The starting design was a 73-residue minibinder of strands and helices that found no settled position on its target, a stress-response A/B barrel domain-containing protein from Myxococcota. All structures and binding outcomes here were computed, and none was measured.

Target: MPRGDSSALGSPPMIDRIVLYKLTDEYCTDAARAEIAAHAREVFAALPQVRDARVGLPADAEAKRSWDLSLVLRFDDLAAIEAYLPHPDHQAFVRYMEARTVVKKAWSFEAAG

Starting design: LEQLMSFEMSRKYAPAVVSIAKRYLRRRGVRVRLHIEYYKNGRVTIYVFGERKDFDKINYAFDNAADIVIPRQ

Co-folded model of the target and the binder:
């Protein structure tokens, strides 16, 4: 049971960055959403700053009328996000999604628990 | 004021989205500050700053404005 000096500072909470996408009419189909989700999973699994990535699809017909794809990306801290944002592989994914997205919404939260 | 959220969209939609959202918030006495970053590819990011207590109202205002301005098929 390590403790005591493991840090004079408690570990700061990890950060979840949440992103929602509304896809264009061409890409807002079950097949396109699934293809884009698979690509996102591959990209974020390879990015060094991303501790964990969850890619979500709409749960039902009502959800399909609002947002097409969700990302929940976990980072160690805000500095990891700052390094992630300009990373070339992330920027390639940004361009990929720009071709498929009418709206992207993003925000960051301290991870619960 | 702190950054609460951001929206990225084609620059052609941004004026209407901002206008509708700000009108909604102004009528309700909610303060918001925006910073808009323009990119060469014709997209913008709207960074939305406000008081944390107003998050739900600000979030609704911008989500609603985007749904009105950017039709979904």

## Variant 1: R72→M

What R72→M produced was weaker predicted binding than the start. It removed a positive charge from the binder's C-terminal loop, but neither design could be placed reliably, so contacts offered no explanation. R72 stayed.

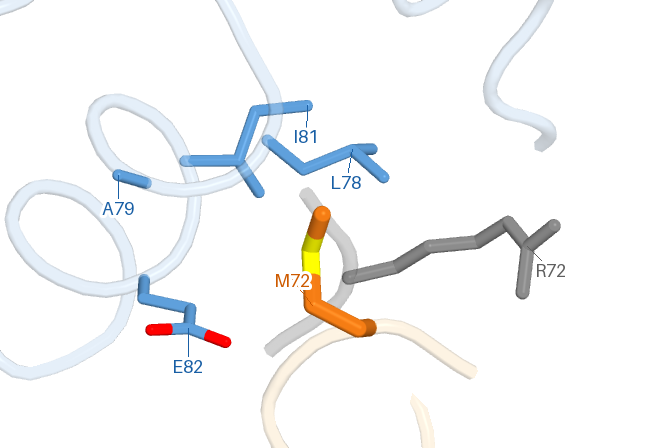
R72→M by target L78, A79, I81 and E82, with the old binder laid onto the new pose (old side chain gray, new one orange, target residues blue). Each close-up shows one of several predicted models, with close polar atoms joined by dashes; the text counts only contacts that most of the models share.

## Variant 2: S6→Q

The binder was changed by S6→Q, and predicted binding was impaired. With a longer polar side chain in its first strand, the binder still had no clear placement, leaving the cause unknown. The mutation was dropped.

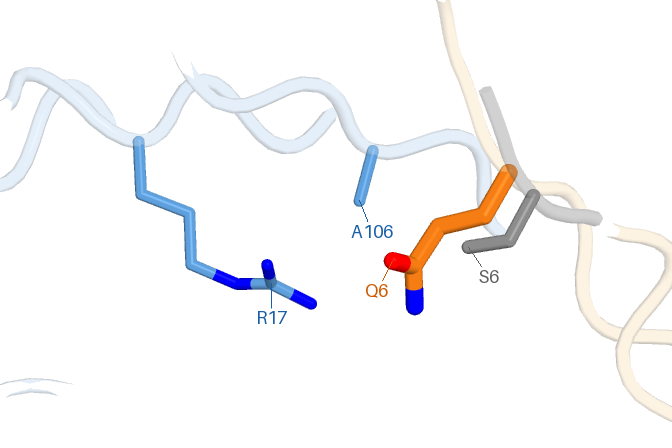
S6→Q with target R17 and A106.

## Variant 3: F7→Y

In terms of predicted binding, F7→Y was an improvement over the start. The binder now took up a definite position, with Y7 in its first strand lying against target W67 and K105 and hydrogen bonding to the lysine. Tyrosine kept the aromatic ring and added a hydroxyl, which plausibly suited this partly polar patch. This became the best design so far.

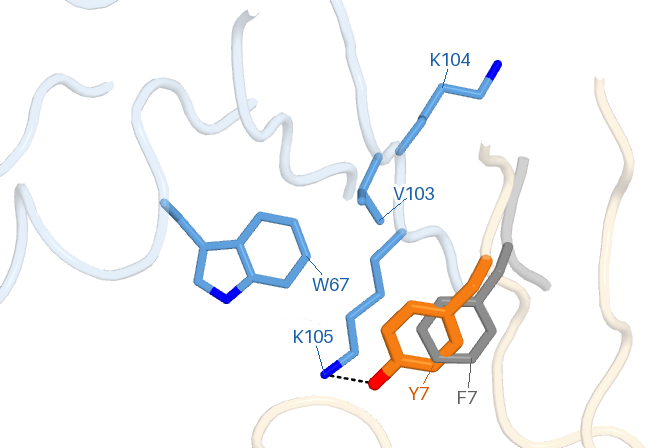
F7→Y with target W67, V103, K104 and K105.

## Variant 4: I70→E

Under I70→E, predicted affinity fell sharply. I70, in the binder's C-terminal loop, had rested on target V102 and V103, and with glutamate the complex became uncertain. A carboxylate was probably a poor partner for these nonpolar strand residues. I70 was retained.

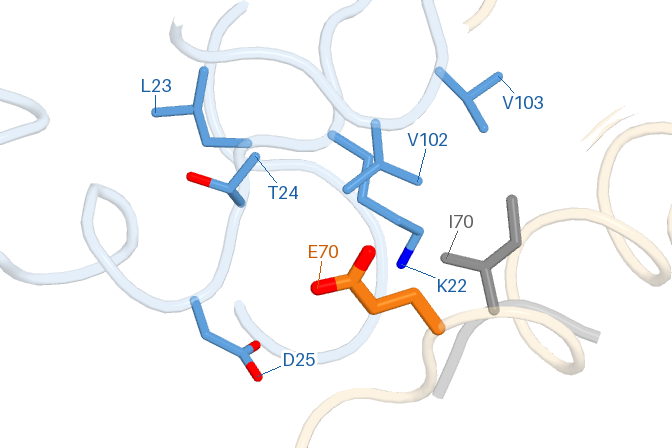
I70→E with target K22, L23, T24, D25, V102 and V103.

## Variant 5: Q73→R

The binder with Q73→R was a stronger predicted hit than the best design so far. Its terminal glutamine had leaned on target D25 and made a backbone hydrogen bond there. Arginine instead formed a salt bridge with target D68, hydrogen bonded to the backbone of target K64 and lay against target C28.

Binder R72 gave up its own bridge to target D68 and bonded to the backbone of target R65, while R73 took its place near the like-charged target R33. The rearranged tail apparently fitted better overall, and R73 was carried forward.

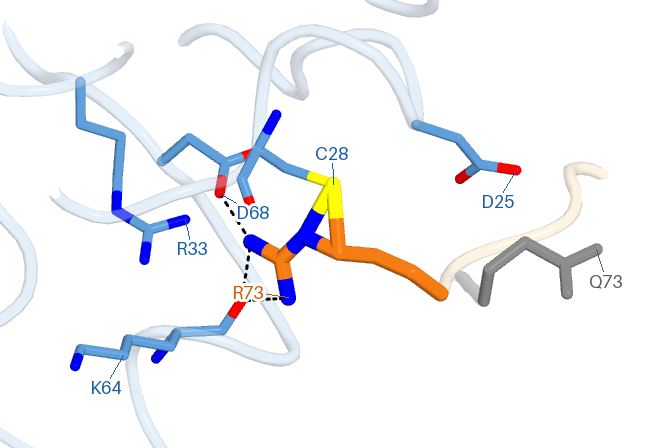
Q73→R with target D25, C28, R33, K64 and D68.

## Variant 6: Q3→Y

What Q3→Y gave was weaker modelled binding. Q3, early in the binder's first strand, had no lasting contact, whereas tyrosine hydrogen bonded to the backbone of target A106. Meanwhile, binder R72 switched from target R65 back to D68, and binder R73 left target C28. The new bond did not explain the loss, though the tail shift may have contributed. Q3 stayed.

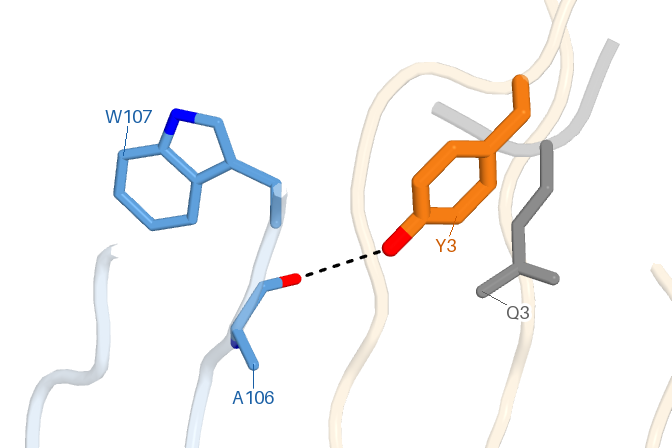
Q3→Y with target A106 and W107.

## Variant 7: N41→E

The binder received N41→E, and what followed was a decline in predicted binding. Its loop residue N41 had hydrogen bonded to E98 on a target helix, while glutamate made no stable contact. Replacing an amide donor with an acid probably introduced repulsion as well as removing the bond. The tail also shifted as in variant 6, and binder M9 met target V103. The mutation was not kept.

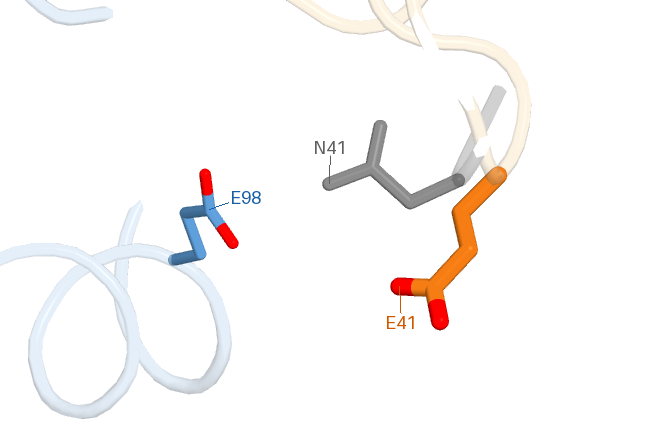
N41→E with target E98.

## Variant 8: L4→V

For computed binding, L4→V was a large step backward from the best design so far. L4, in the binder's first strand, had only grazed target W107, yet with valine the binder no longer docked convincingly. So light a contact did not account for the loss. Leucine stayed.

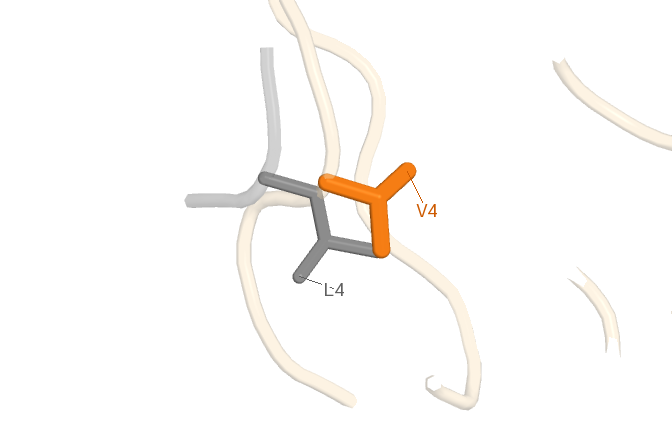
L4→V, with no target residue near enough to draw.

## Variant 9: L4→A

Under L4→A, modelled affinity dropped steeply, and the placement was again unreliable. Valine and alanine are both shorter than leucine, so its reach may have mattered, either toward target W107 or within the binder's own fold. This variant was also set aside.

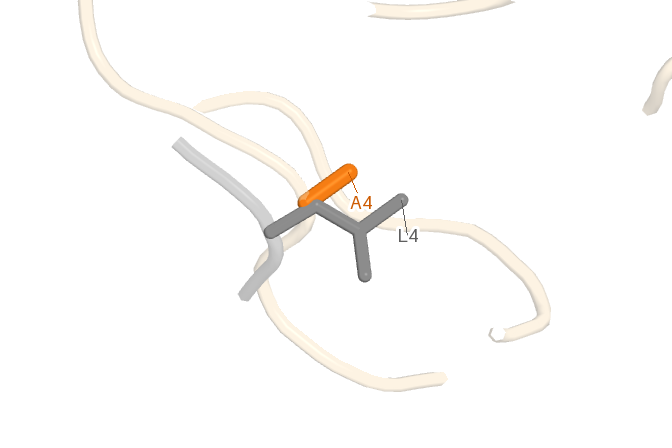
L4→A laid onto the earlier design's pose, with no target residue near enough to draw.

## Variant 10: F55→Y

With F55→Y, the binder was a weaker predicted hit than the best design so far. F55, in its second helix, had nestled against target W107 and F109, which tyrosine merely brushed. The hydroxyl probably suited this aromatic patch poorly. A new salt bridge from binder E8 to target K104 did not make up the difference, and F55 remained.

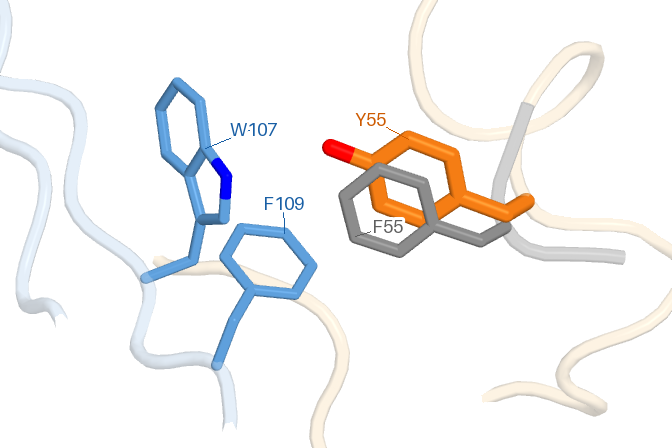
F55→Y with target W107 and F109.

## Variant 11: I70→L

What I70→L produced was much weaker predicted binding. The fit against target V102 and V103 gave way to an ill-defined complex. Since nonpolar leucine fared badly, as glutamate had, the position seemed to need isoleucine's β-branched shape and not just hydrophobicity. I70 stayed.

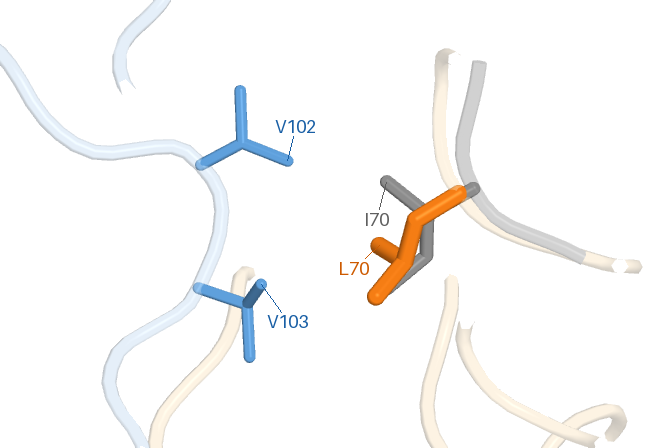
I70→L with target V102 and V103.

## Variant 12: S10→D

The binder was altered by S10→D, with essentially no net effect on predicted binding. At this first-strand position, serine and aspartate both just skimmed target V102, which may be why the charge mattered little. Binder R72 traded target R65 for D68. The mutation was not adopted.

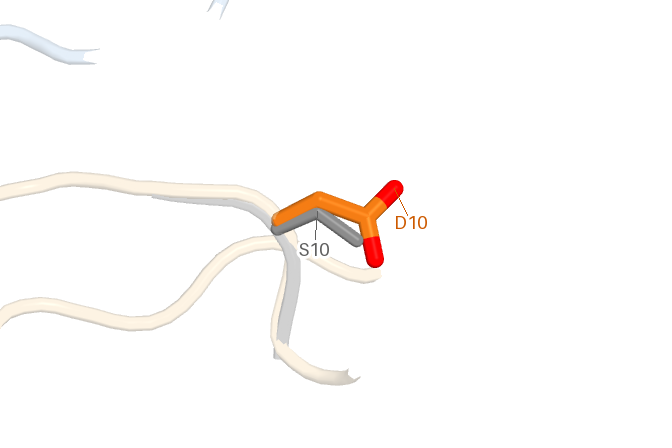
S10→D, with no target residue near enough to draw.

## Variant 13: D67→K

In modelled binding, D67→K was a major setback from the best design so far. D67, in the binder's second helix, had formed a salt bridge with target K22, whereas lysine found no steady partner. Reversing the charge likely turned attraction into repulsion. The tail also rearranged, bringing binder R72 near target K22 and R33, and a bridge from binder E8 to target K104 did not compensate. Aspartate was retained.

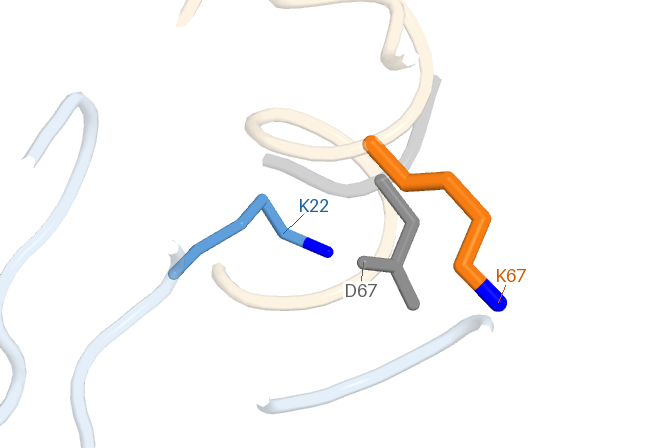
D67→K with target K22.

## Variant 14: N59→Y

Under N59→Y, computed affinity moved far downward. N59, in the binder's second helix, had hydrogen bonded to target K105, and with tyrosine no dependable arrangement emerged. The ring may have been too bulky for the space. The mutation was discarded.

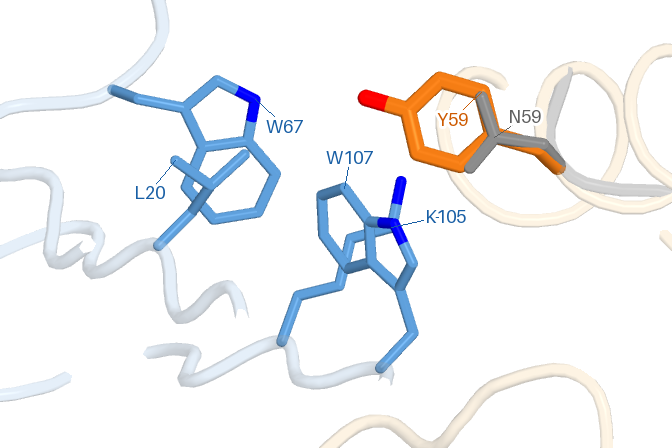
N59→Y laid onto the earlier design's pose, with target L20, W67, K105 and W107.

## Variant 15: S10→P

The binder carrying S10→P was predicted to be a stronger hit than the best design so far. Proline sat against target V102, which serine and aspartate had hardly reached, so its nonpolar ring probably matched the valine better. Binder R43 also gained a hydrogen bond to that valine's backbone. The tail arginines moved clear of the like-charged target K22 and R33, although binder R72 lost its bond to target R65. P10 was carried forward.

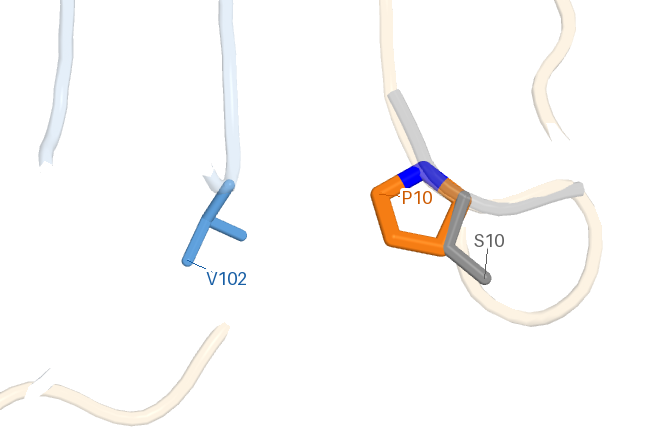
S10→P with target V102.

## Variant 16: N59→S

What N59→S yielded was tighter predicted binding. Serine preserved the hydrogen bond to target K105, and binder R73 lost a contact with target D25, so the contacts did not explain the gain. Taken with the tyrosine result, it suggested a confined site suited to a small polar residue. S59 was kept.

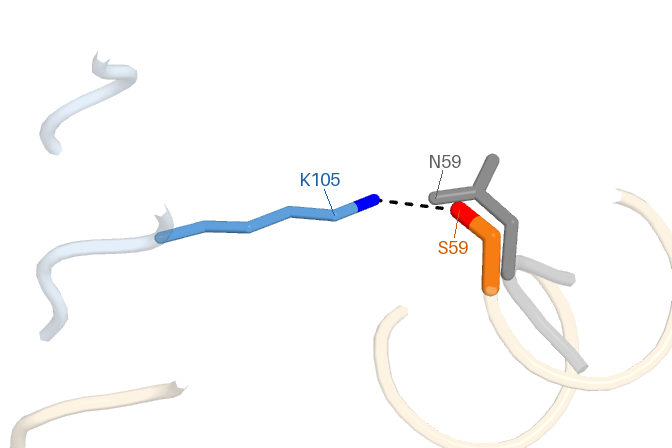
N59→S with target K105.

## Variant 17: A66→I

The binder was changed by A66→I, and predicted binding was enhanced. A66, in its second helix, had made no consistent contact. Isoleucine reached target K22 and V103, probably filling a gap beside the valine and the lysine's hydrocarbon stem. I66 was kept.

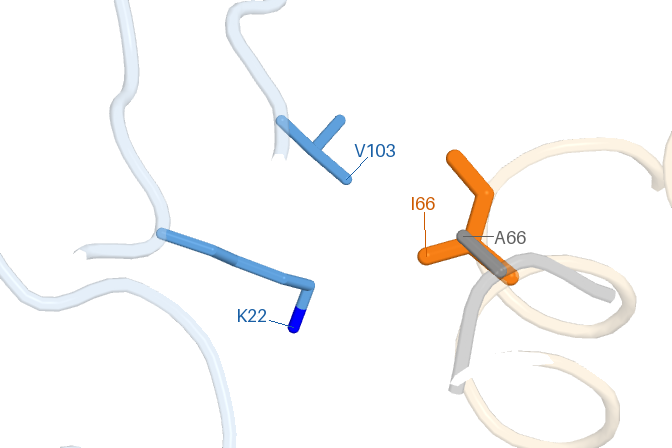
A66→I with target K22 and V103.

## The resulting design

The best design overall carried F7→Y/S10→P/N59→S/A66→I/Q73→R. It ranked far above the start in predicted binding, and its interface was modelled with confidence.

Final design: LEQLMSYEMPRKYAPAVVSIAKRYLRRRGVRVRLHIEYYKNGRVTIYVFGERKDFDKISYAFDNAIDIVIPRR

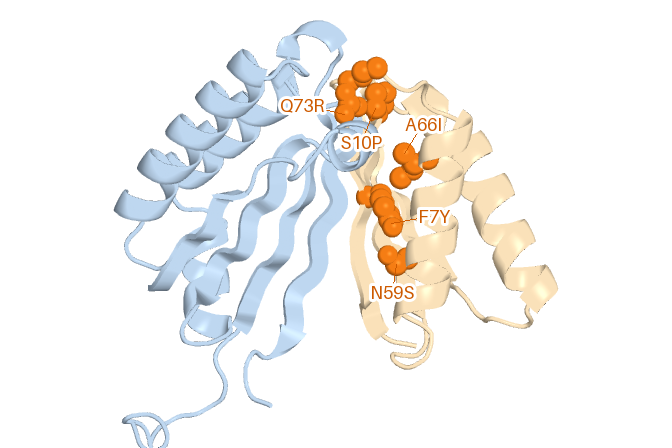
The whole final complex, with the target pale blue, the binder pale orange and the side chains that differ from the start as orange spheres.

## What this target wants

The predictions favored a binder that paired with the target strand spanning V102 to W107, here through backbone hydrogen bonds from binder S6 to target A106 and from binder E8 to target K104. Around target K105 they favored polar partners: a tyrosine at binder position 7, a small hydrogen-bonding serine at 59, and a salt bridge from binder D63, which was never varied.

Nonpolar contacts flanked this centre. On one side, binder F55 covered target W107. On the other, binder P10 and I70 met target V102, and binder I66 met target V103 and K22. The predictions also favored an acid at binder position 67 for target K22, along with leucine at binder position 4, asparagine at 41 and arginine at 73, although the tail's partners varied and R73 ended up against target D25.

The binder changes they disfavored were shortening L4, reshaping or charging I70, putting a bulky ring at 59 and reversing the charge at 67. Smaller predicted penalties came with a hydroxyl on F55, an acid at 41 near target E98, and the less readily explained Q3→Y, S6→Q and R72→M.